Designing a minibinder against a UBP-type domain

The target was a UBP-type domain-containing protein, represented by a sequence that may cover just one of its domains. The binding site spanned loops and strands, offering aromatic surfaces alongside charged and polar side chains. All structures and binding effects described here were predicted by computer, and none was measured in a laboratory.

Target sequence: MTGSGCTHLDQTRDVAPSGDGCVECLEAGGRWVHLRVCMTCGHVGCCDSSPGKHATAHFRAQDHPLVQSYEPGEDWWWCYLDEAVLKVAGKPTLTYR

Starting binder, 86 residues: QIKSIEDLFKIMKELMKELGESTSDPQIDFLYSNADLLLEEGESYLKDGTYKNSKKMKKIFDVFKELFEEYGEEFINILIKNFGLQ

Modelled complex:
């Protein structure tokens, strides 16, 4: 597993997560399996195992390439452009709990 | 019963679905994003012995290898549960 070499980390910010659930699922009454948080703007969206796939839709709409897992106990990031998982030192681990 | 390469890849997608519901691993998200490509490339390989996008296919196979190394017992249990394998 490769976690370094992503050139998109300069797009990350100190984000405030949008909430405790997927924004789009909460608006539509849908359900999610797991959550991701956008590290550019704080959008919380559902994973690709979920019917809505809203974290990926957010990437496609906003061109924000980096998410962190929003699940408790998980600290990995995902880069949609490099299609690679990262561990990013010095950033807080975000979760809905 | 597996009757074609398409059946095999449909089984692989079901394994990814079950594993993705039990674990939060971005490698499963990567595989979901590339599931249609995997099916198309499998058909190309059966017909012509080649992959059209061999760089992406190598990455897909590397991800499956890593998932099997990390979740091998879970893979086996899913196969037994859903497909009657021992």
């Amino acid at each position: 597993m490769t976690g370094s070499g992503c050139t998109h980390l300069d797009q990350t910010r100190d984000v405030a997560p949008s909430g405790d659930g997927c924004v789009e699922c909460l608006e539509a009454g849908g359900r999610w399996v797991h959550l991701r948080v956008c590290m550019t703007c704080g959008h919380v969206g559902c994973c690709d195992s979920s019917p809505g796939k809203h974290a990926t839709a957010h990437f496609r709409a906003q061109d924000h390439p980096l998410v962190q897992s929003y699940e408790p106990g998980e600290d990995w990031w995902w880069c949609y452009l490099d299609e690679a998982v990262l561990k990013v030192a010095g950033k807080p681990t975000l979760t809905y709990r | 019963q597996i009757k074609s390469i398409e059946d095999l890849f449909k089984i692989m997608k079901e394994l990814m679905k079950e594993l993705g519901e039990s674990t939060s691993d971005p490698q499963i998200d990567f595989l979901y994003s590339n599931a249609d490509l995997l099916l198309e490339e499998g058909e190309s390989y059966l017909k012509d012995g080649t992959y059209k996008n061999s760089k992406k296919m190598k990455k897909i196979f590397d991800v499956f290898k890593e998932l099997f190394e990390e979740y091998g017992e879970e893979f086996i249990n899913i196969l037994i549960k859903n497909f009657g394998l021992q």

Initially, the binder's first helix and the following loop lay against target His34. Its second helix ran past target Arg36, Asp48, Trp76 and Trp78, and its third approached target Glu83. Each round mutated the binder and compared the result with the baseline, the best design up to that point.

Round 1. G20F, Q27M and K52I lowered predicted affinity. The variant could not be placed reliably on the target. Binder Gly20, in the first helix, had made a backbone hydrogen bond to target His34, while Gln27 and Lys52 had no lasting contacts. A phenyl ring may have crowded that close approach, although the mutations were not tested separately.

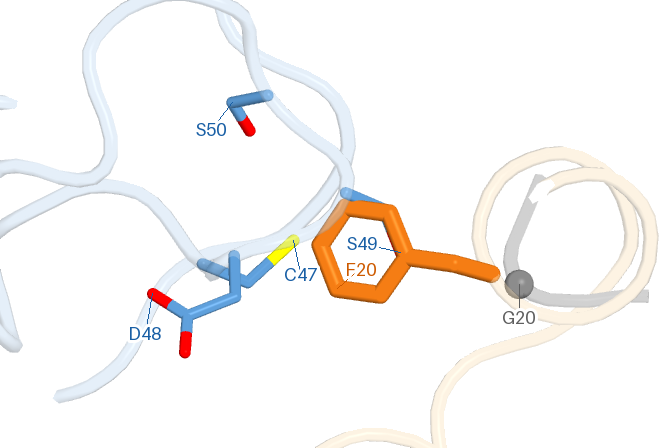
G20F near target Cys47, Asp48, Ser49 and Ser50, with the variant laid onto the earlier pose; in close-ups, old side chains are gray, new ones orange and target residues blue. Here and below, any dashes link polar atoms that lie close in one sampled model; the text counts only contacts that most of the models share.

Round 2. With S24Q, Q27N and S33N, predicted affinity fell sharply, and the binding mode became uncertain. Binder Ser24, in the loop, had rested against target His34 and hydrogen-bonded to Arg36 and Glu74. In the second helix, Ser33 had bonded to target Asp48. Larger amides may not have fitted where these small hydroxyl groups had.

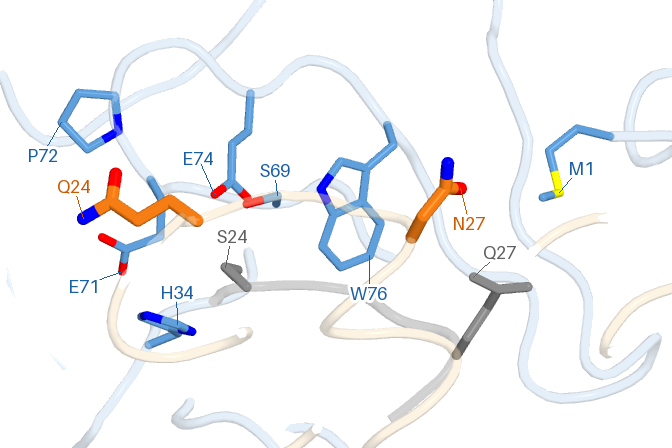
S24Q and Q27N, with target residues including His34, Glu74 and Trp76.

Round 3. T23V, Q27K and Y32L were predicted to stabilize the complex, and all were carried into a new baseline. Binder Leu32 kept the tyrosine's contact with target Asp48 but gave up Ser49. Val23 only grazed target His34, as threonine had, and Lys27 had no persistent partner. Binder Asp29 gained a hydrogen bond to the backbone of target Asp48, despite approaching its like charge. The smaller leucine perhaps let the second helix settle closer, but the credit belonged to the group.

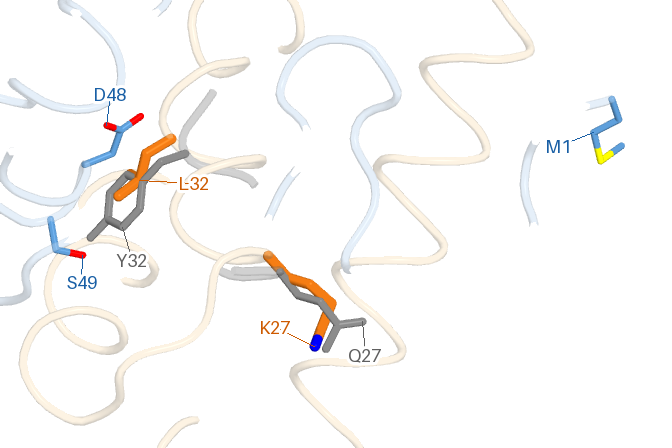
Y32L and Q27K, with target Met1, Asp48 and Ser49.

Round 4. P26W, D29R and L32K were predicted to destabilize the complex severely. No dependable pose emerged. Binder Pro26 had nestled against target Trp76, Trp78 and Val85, and Asp29 had formed a salt bridge with target Arg36. Tryptophan probably demanded too much room, while arginine would have put one positive charge against another. The effect of Lys32 could not be separated from these.

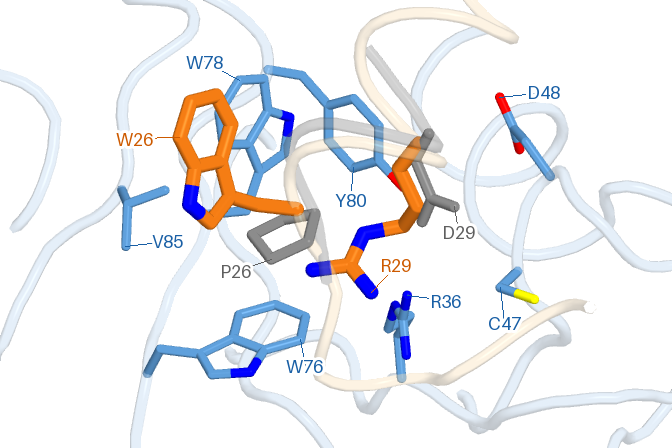
D29R and P26W laid onto the earlier pose, near target Arg36, Asp48, Trp76 and Trp78.

Round 5. V23A, S24A and F30I brought a large fall in predicted affinity. The binder's position was left unresolved. Alanine removed the hydroxyl of binder Ser24, whose partners had been target Arg36 and Glu74, and isoleucine removed the ring of binder Phe30, which had lain against target Trp78 and Glu83. Either loss seemed likelier to matter than trimming the lightly engaged Val23.

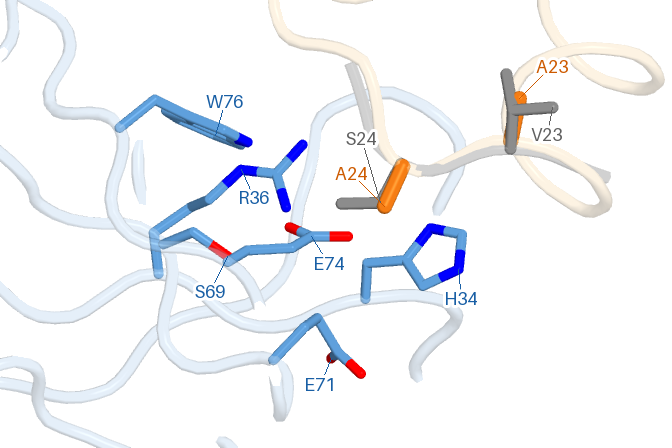
S24A and V23A laid onto the earlier pose, near target His34, Arg36 and Glu74.

Round 6. N34K alone reduced predicted affinity. Binder Asn34, in the second helix, had only brushed target Glu83, and the lysine formed a salt bridge with it. However, binder Lys56 lost its own bridge to Glu83, and Ser33 lost its hydrogen bond to target Asp48. The lysines apparently competed for one carboxylate, so the new interaction came at the expense of an existing one.

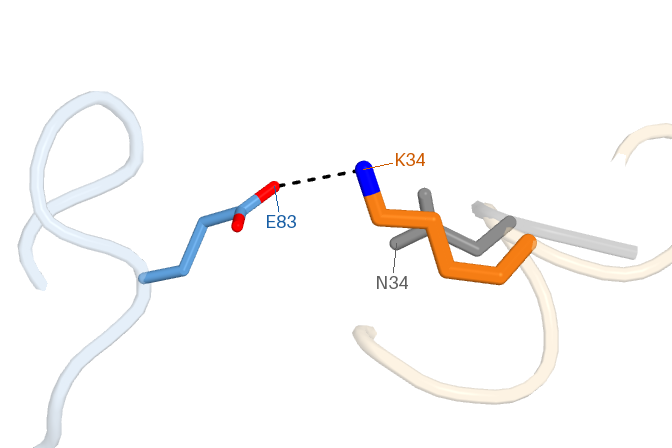
N34K beside target Glu83.

Round 7. Predicted affinity dropped steeply with S24T, P26M and D29E. The modelled placement was unreliable. Threonine kept the hydroxyl of binder Ser24 and glutamate kept the charge of Asp29, yet both added bulk near target Arg36, while methionine put a flexible chain where proline had met the target's tryptophans. This suggested a patch sensitive to shape as well as chemistry, without singling out a position.

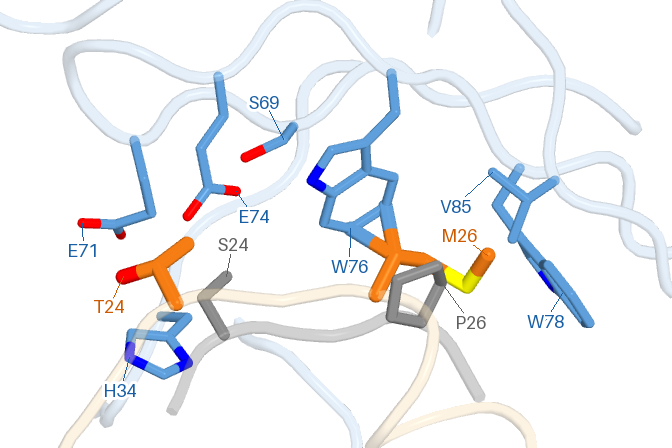
S24T and P26M, with target residues including His34, Glu74, Trp76 and Trp78.

Round 8. F30V by itself was predicted to destabilize the complex greatly. There was no longer a convincing pose. Valine is hydrophobic, but presumably too short to cover target Trp78 and Glu83 as the binder's phenylalanine had. It is also less comfortable in a helix. Both arguments applied to isoleucine in round 5 as well.

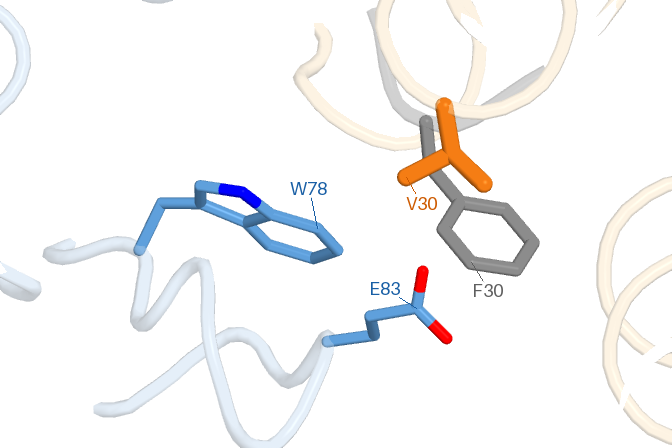
F30V beside target Trp78 and Glu83.

Round 9. Under E21A, predicted affinity fell. At this first-helix position, both glutamate and alanine made only glancing contact with target Val33, His34 and Ser49. The losses lay elsewhere: binder Ser24 released target Arg36, Pro26 left Trp78, and Asp29 lost its bond to the Asp48 backbone. The binder may have shifted, though the local contacts did not show why.

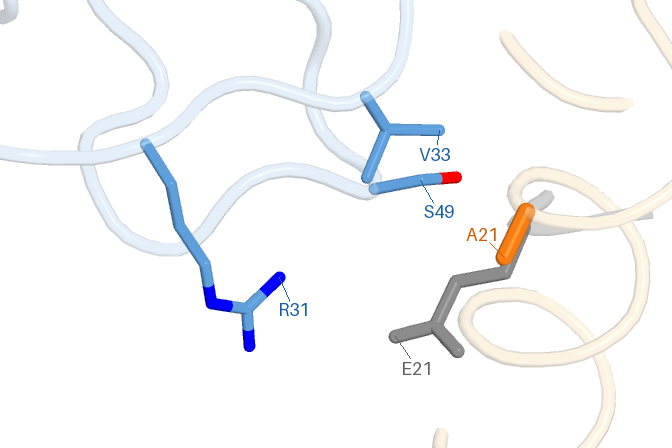
E21A, with target Arg31, Val33 and Ser49.

Round 10. K17E and S33H together were predicted to destabilize the complex. Binder position 17 remained at the fringe of target Ser49. His33 traded the serine's bond to target Asp48 for contact with Trp78 and Glu83, including a hydrogen bond to the latter. Meanwhile, binder Ser24, Pro26 and Asp29 suffered the same losses as in round 9, which plausibly outweighed the histidine's gains.

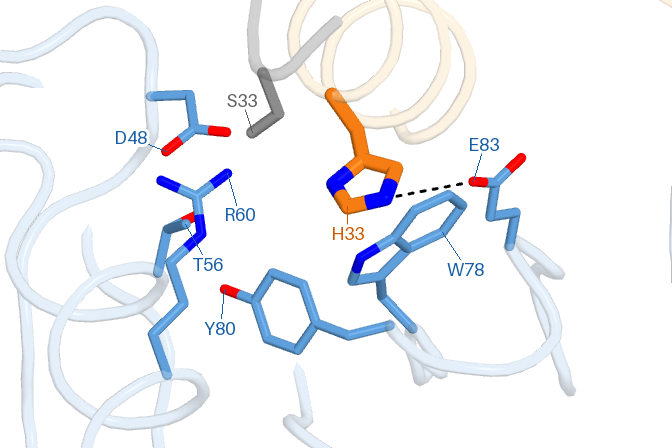
S33H, with target residues including Asp48, Trp78 and Glu83.

Round 11. M16V led to a fall in predicted affinity. Binder Met16 had skimmed target Ser49, and valine made no consistent contact. Although binder Gly20 gained a backbone hydrogen bond to Ser49, Pro26 again left target Trp78 and Asp29 lost its bond to the Asp48 backbone. A shorter, branched side chain may have altered how the first helix supported the rest of the interface.

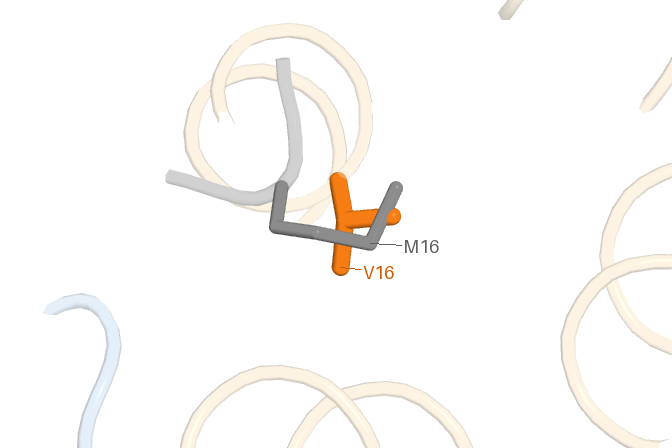
M16V, with no target residue close enough to be drawn.

Round 12. P26L with K56H cut predicted affinity drastically. The complex could not be modelled with confidence. Leucine lacked the compact ring that binder Pro26 had presented to the target's tryptophans. Histidine, shorter than lysine and mostly uncharged at neutral pH, was unlikely to preserve the third helix's salt bridge to target Glu83. Either could have been responsible.

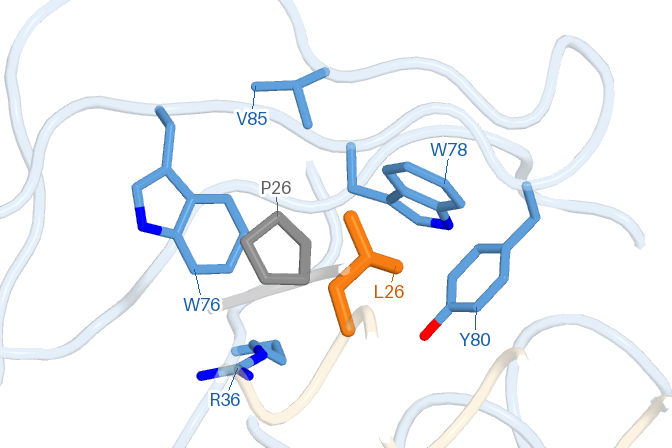
P26L laid onto the earlier pose, near target Trp76, Trp78 and Val85.

Round 13. K17Q, L32N and N34W left predicted affinity essentially unchanged, so the baseline was retained. Binder Asn32 stayed against target Asp48 and added a hydrogen bond to Ser49, while Gln17 drew away and Trp34 merely brushed target Glu83. Binder Asp29 and Ser33 lost their hydrogen bonds to Asp48. The gains and losses may have cancelled.

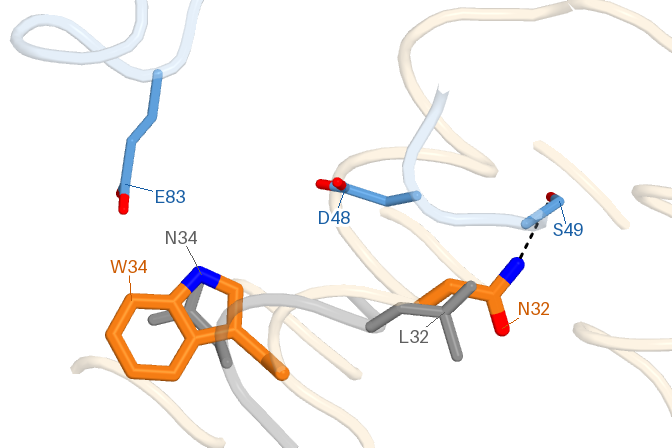
L32N and N34W, with target Asp48, Ser49 and Glu83.

Round 14. For G20H, E21L and P26V, the prediction was a strongly destabilized complex. Where the binder sat was unclear. As in round 1, a ring replaced binder Gly20, whose backbone had bonded to target His34. Leucine removed the charge of Glu21, and valine displaced Pro26 from the target's tryptophans. Poor fit at position 20 or 26 was a plausible but unisolated cause.

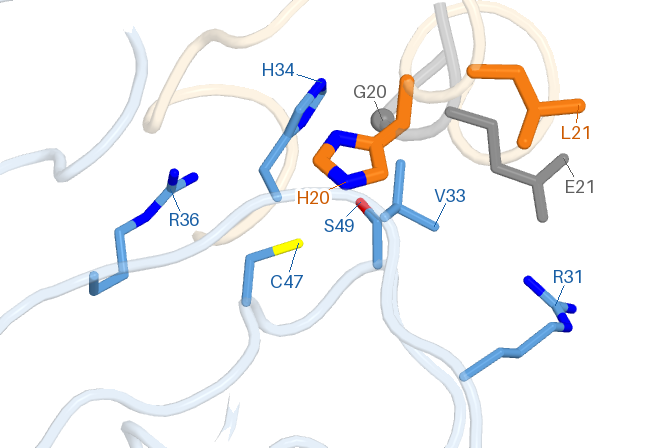
G20H and E21L, with target residues including Val33, His34 and Ser49.

Round 15. K59N raised predicted affinity and joined the baseline. Binder Lys59, in the third helix, had leaned on target Glu83 and bonded to its backbone, whereas asparagine only just reached it. Binder Ser33 lost its bond to target Asp48, but Lys17 gained a backbone hydrogen bond to target Ser49. Shortening the side chain perhaps allowed better seating at the other end of the interface, since the local contacts alone did not explain the gain.

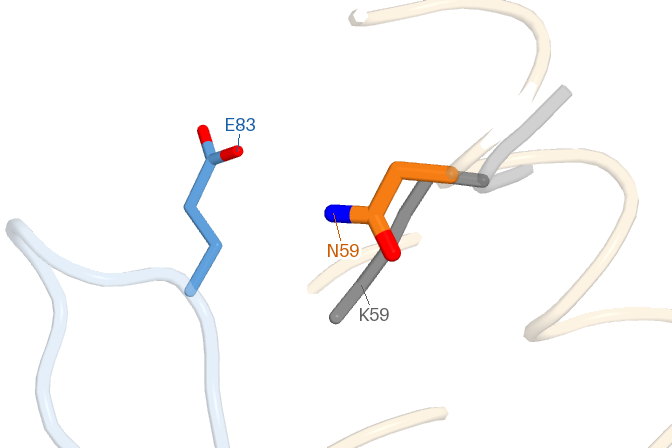
K59N beside target Glu83.

Round 16. L15A and V63I produced a rise in predicted affinity, and both entered the baseline. Binder position 15 had no regular target contact before or after. In the third helix, Ile63 reached lightly to target Trp78 and Glu83, which valine had not. Its extra carbon may have extended the nonpolar surface facing Trp78, although Ala15 could have contributed through the binder's fold.

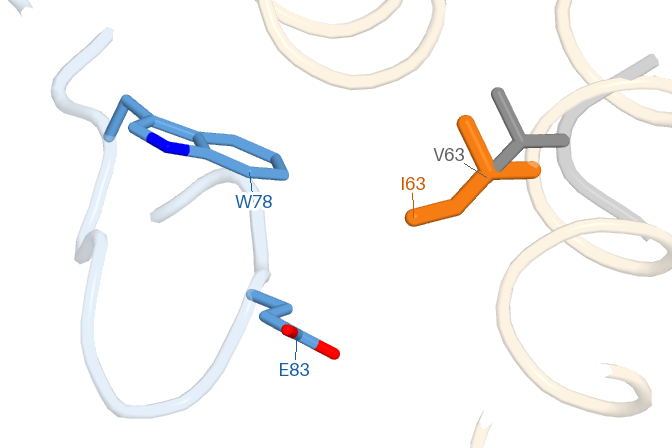
V63I beside target Trp78 and Glu83.

Round 17. S24Y and I63R sent predicted affinity far down. Binder Tyr24 lay against target Val33 and His34 but lacked the serine's hydrogen bonds to Arg36 and Glu74. Arg63 contacted target Trp78 and Ala84 and bonded to the Glu83 backbone, while binder Lys17 and Gly20 lost their backbone bonds to target Ser49 and His34. The bulkier residues may have pried the first helix away.

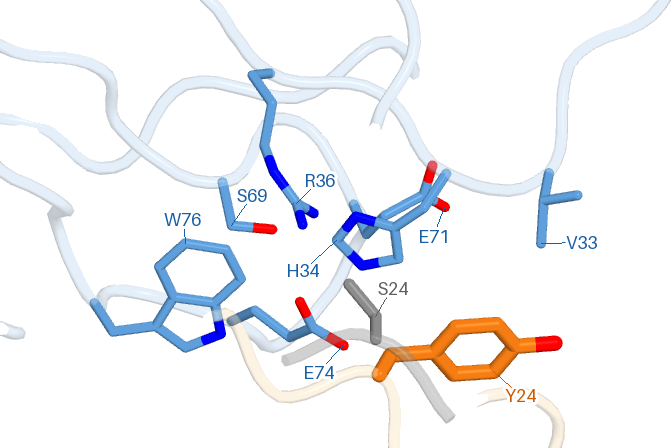
S24Y, with target residues including Val33, His34, Arg36 and Glu74.

Round 18. D25E and K56M were predicted to destabilize the complex substantially. In the binder's loop, Glu25 remained marginal to target Arg36 and Trp76, adding only a faint touch on Val85. Uncharged Met56 lost both the salt bridge and the packing against target Glu83, the likelier cause of the decline. Binder Ser33 regained its bond to target Asp48, while Lys17 lost its bond to Ser49.

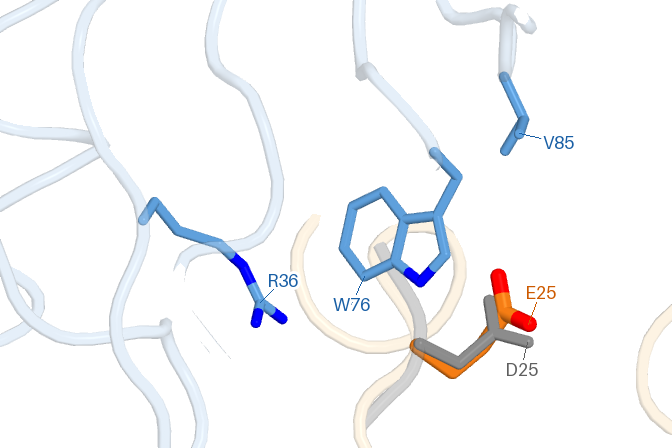
D25E, with target Arg36, Trp76 and Val85.

Round 19. After K17P and S22H, predicted affinity was much lower. Binder Pro17 kept only a trace of contact with target Ser49, without the backbone hydrogen bond, and His22 lost the serine's light touch on target His34. Proline lacks a backbone NH and may have distorted the first helix. The return of the bond between binder Ser33 and target Asp48 did not compensate.

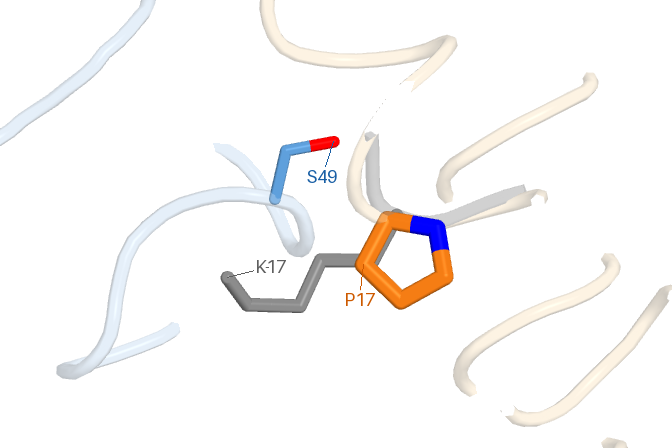
K17P beside target Ser49.

The best design came from round 16 and carried L15A, T23V, Q27K, Y32L, K59N and V63I. Its predicted affinity was far above that of the starting binder, and its interface was modelled confidently, with binder Asn59 now hydrogen-bonded to target Glu83.

Final binder: QIKSIEDLFKIMKEAMKELGESVSDPKIDFLLSNADLLLEEGESYLKDGTYKNSKKMKNIFDIFKELFEEYGEEFINILIKNFGLQ

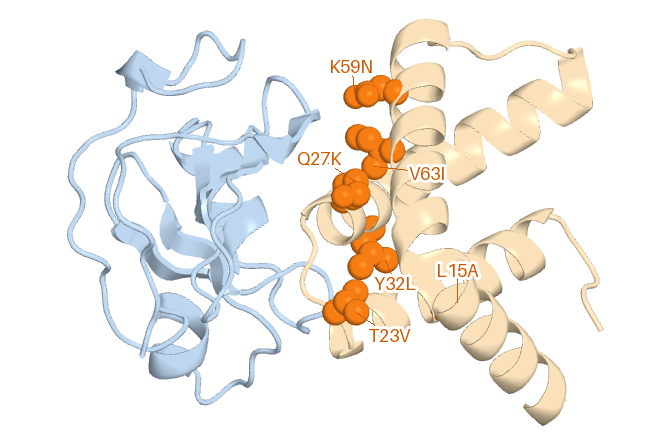
The whole final complex, with the target pale blue, the binder pale orange and side chains that differ from the start shown as orange spheres.

Overall, the predictions favored a closely fitted core on the binder: a small hydroxyl at position 24 for target Arg36 and Glu74, proline at 26 against Trp76 and Trp78, aspartate at 29 opposite Arg36, and an aromatic ring at 30 against Trp78. Of these, only Phe30 was tested alone. In the first helix, they favored keeping Met16 and Glu21, with Lys17 and Gly20 bringing the backbone up to target Ser49 and His34. Around target Glu83, they favored lysine at 56, asparagine at 59 and a modest hydrophobic side chain such as isoleucine at 63. Position 32 appeared more tolerant, and the Ser33 hydrogen bond dispensable.

The predictions argued against bulk at binder positions 20, 24 and 26, a short branched residue at 30, proline at 17, a positive charge facing target Arg36, and a rival lysine at 34. They did not favor new contacts won at the cost of those already holding the binder in place.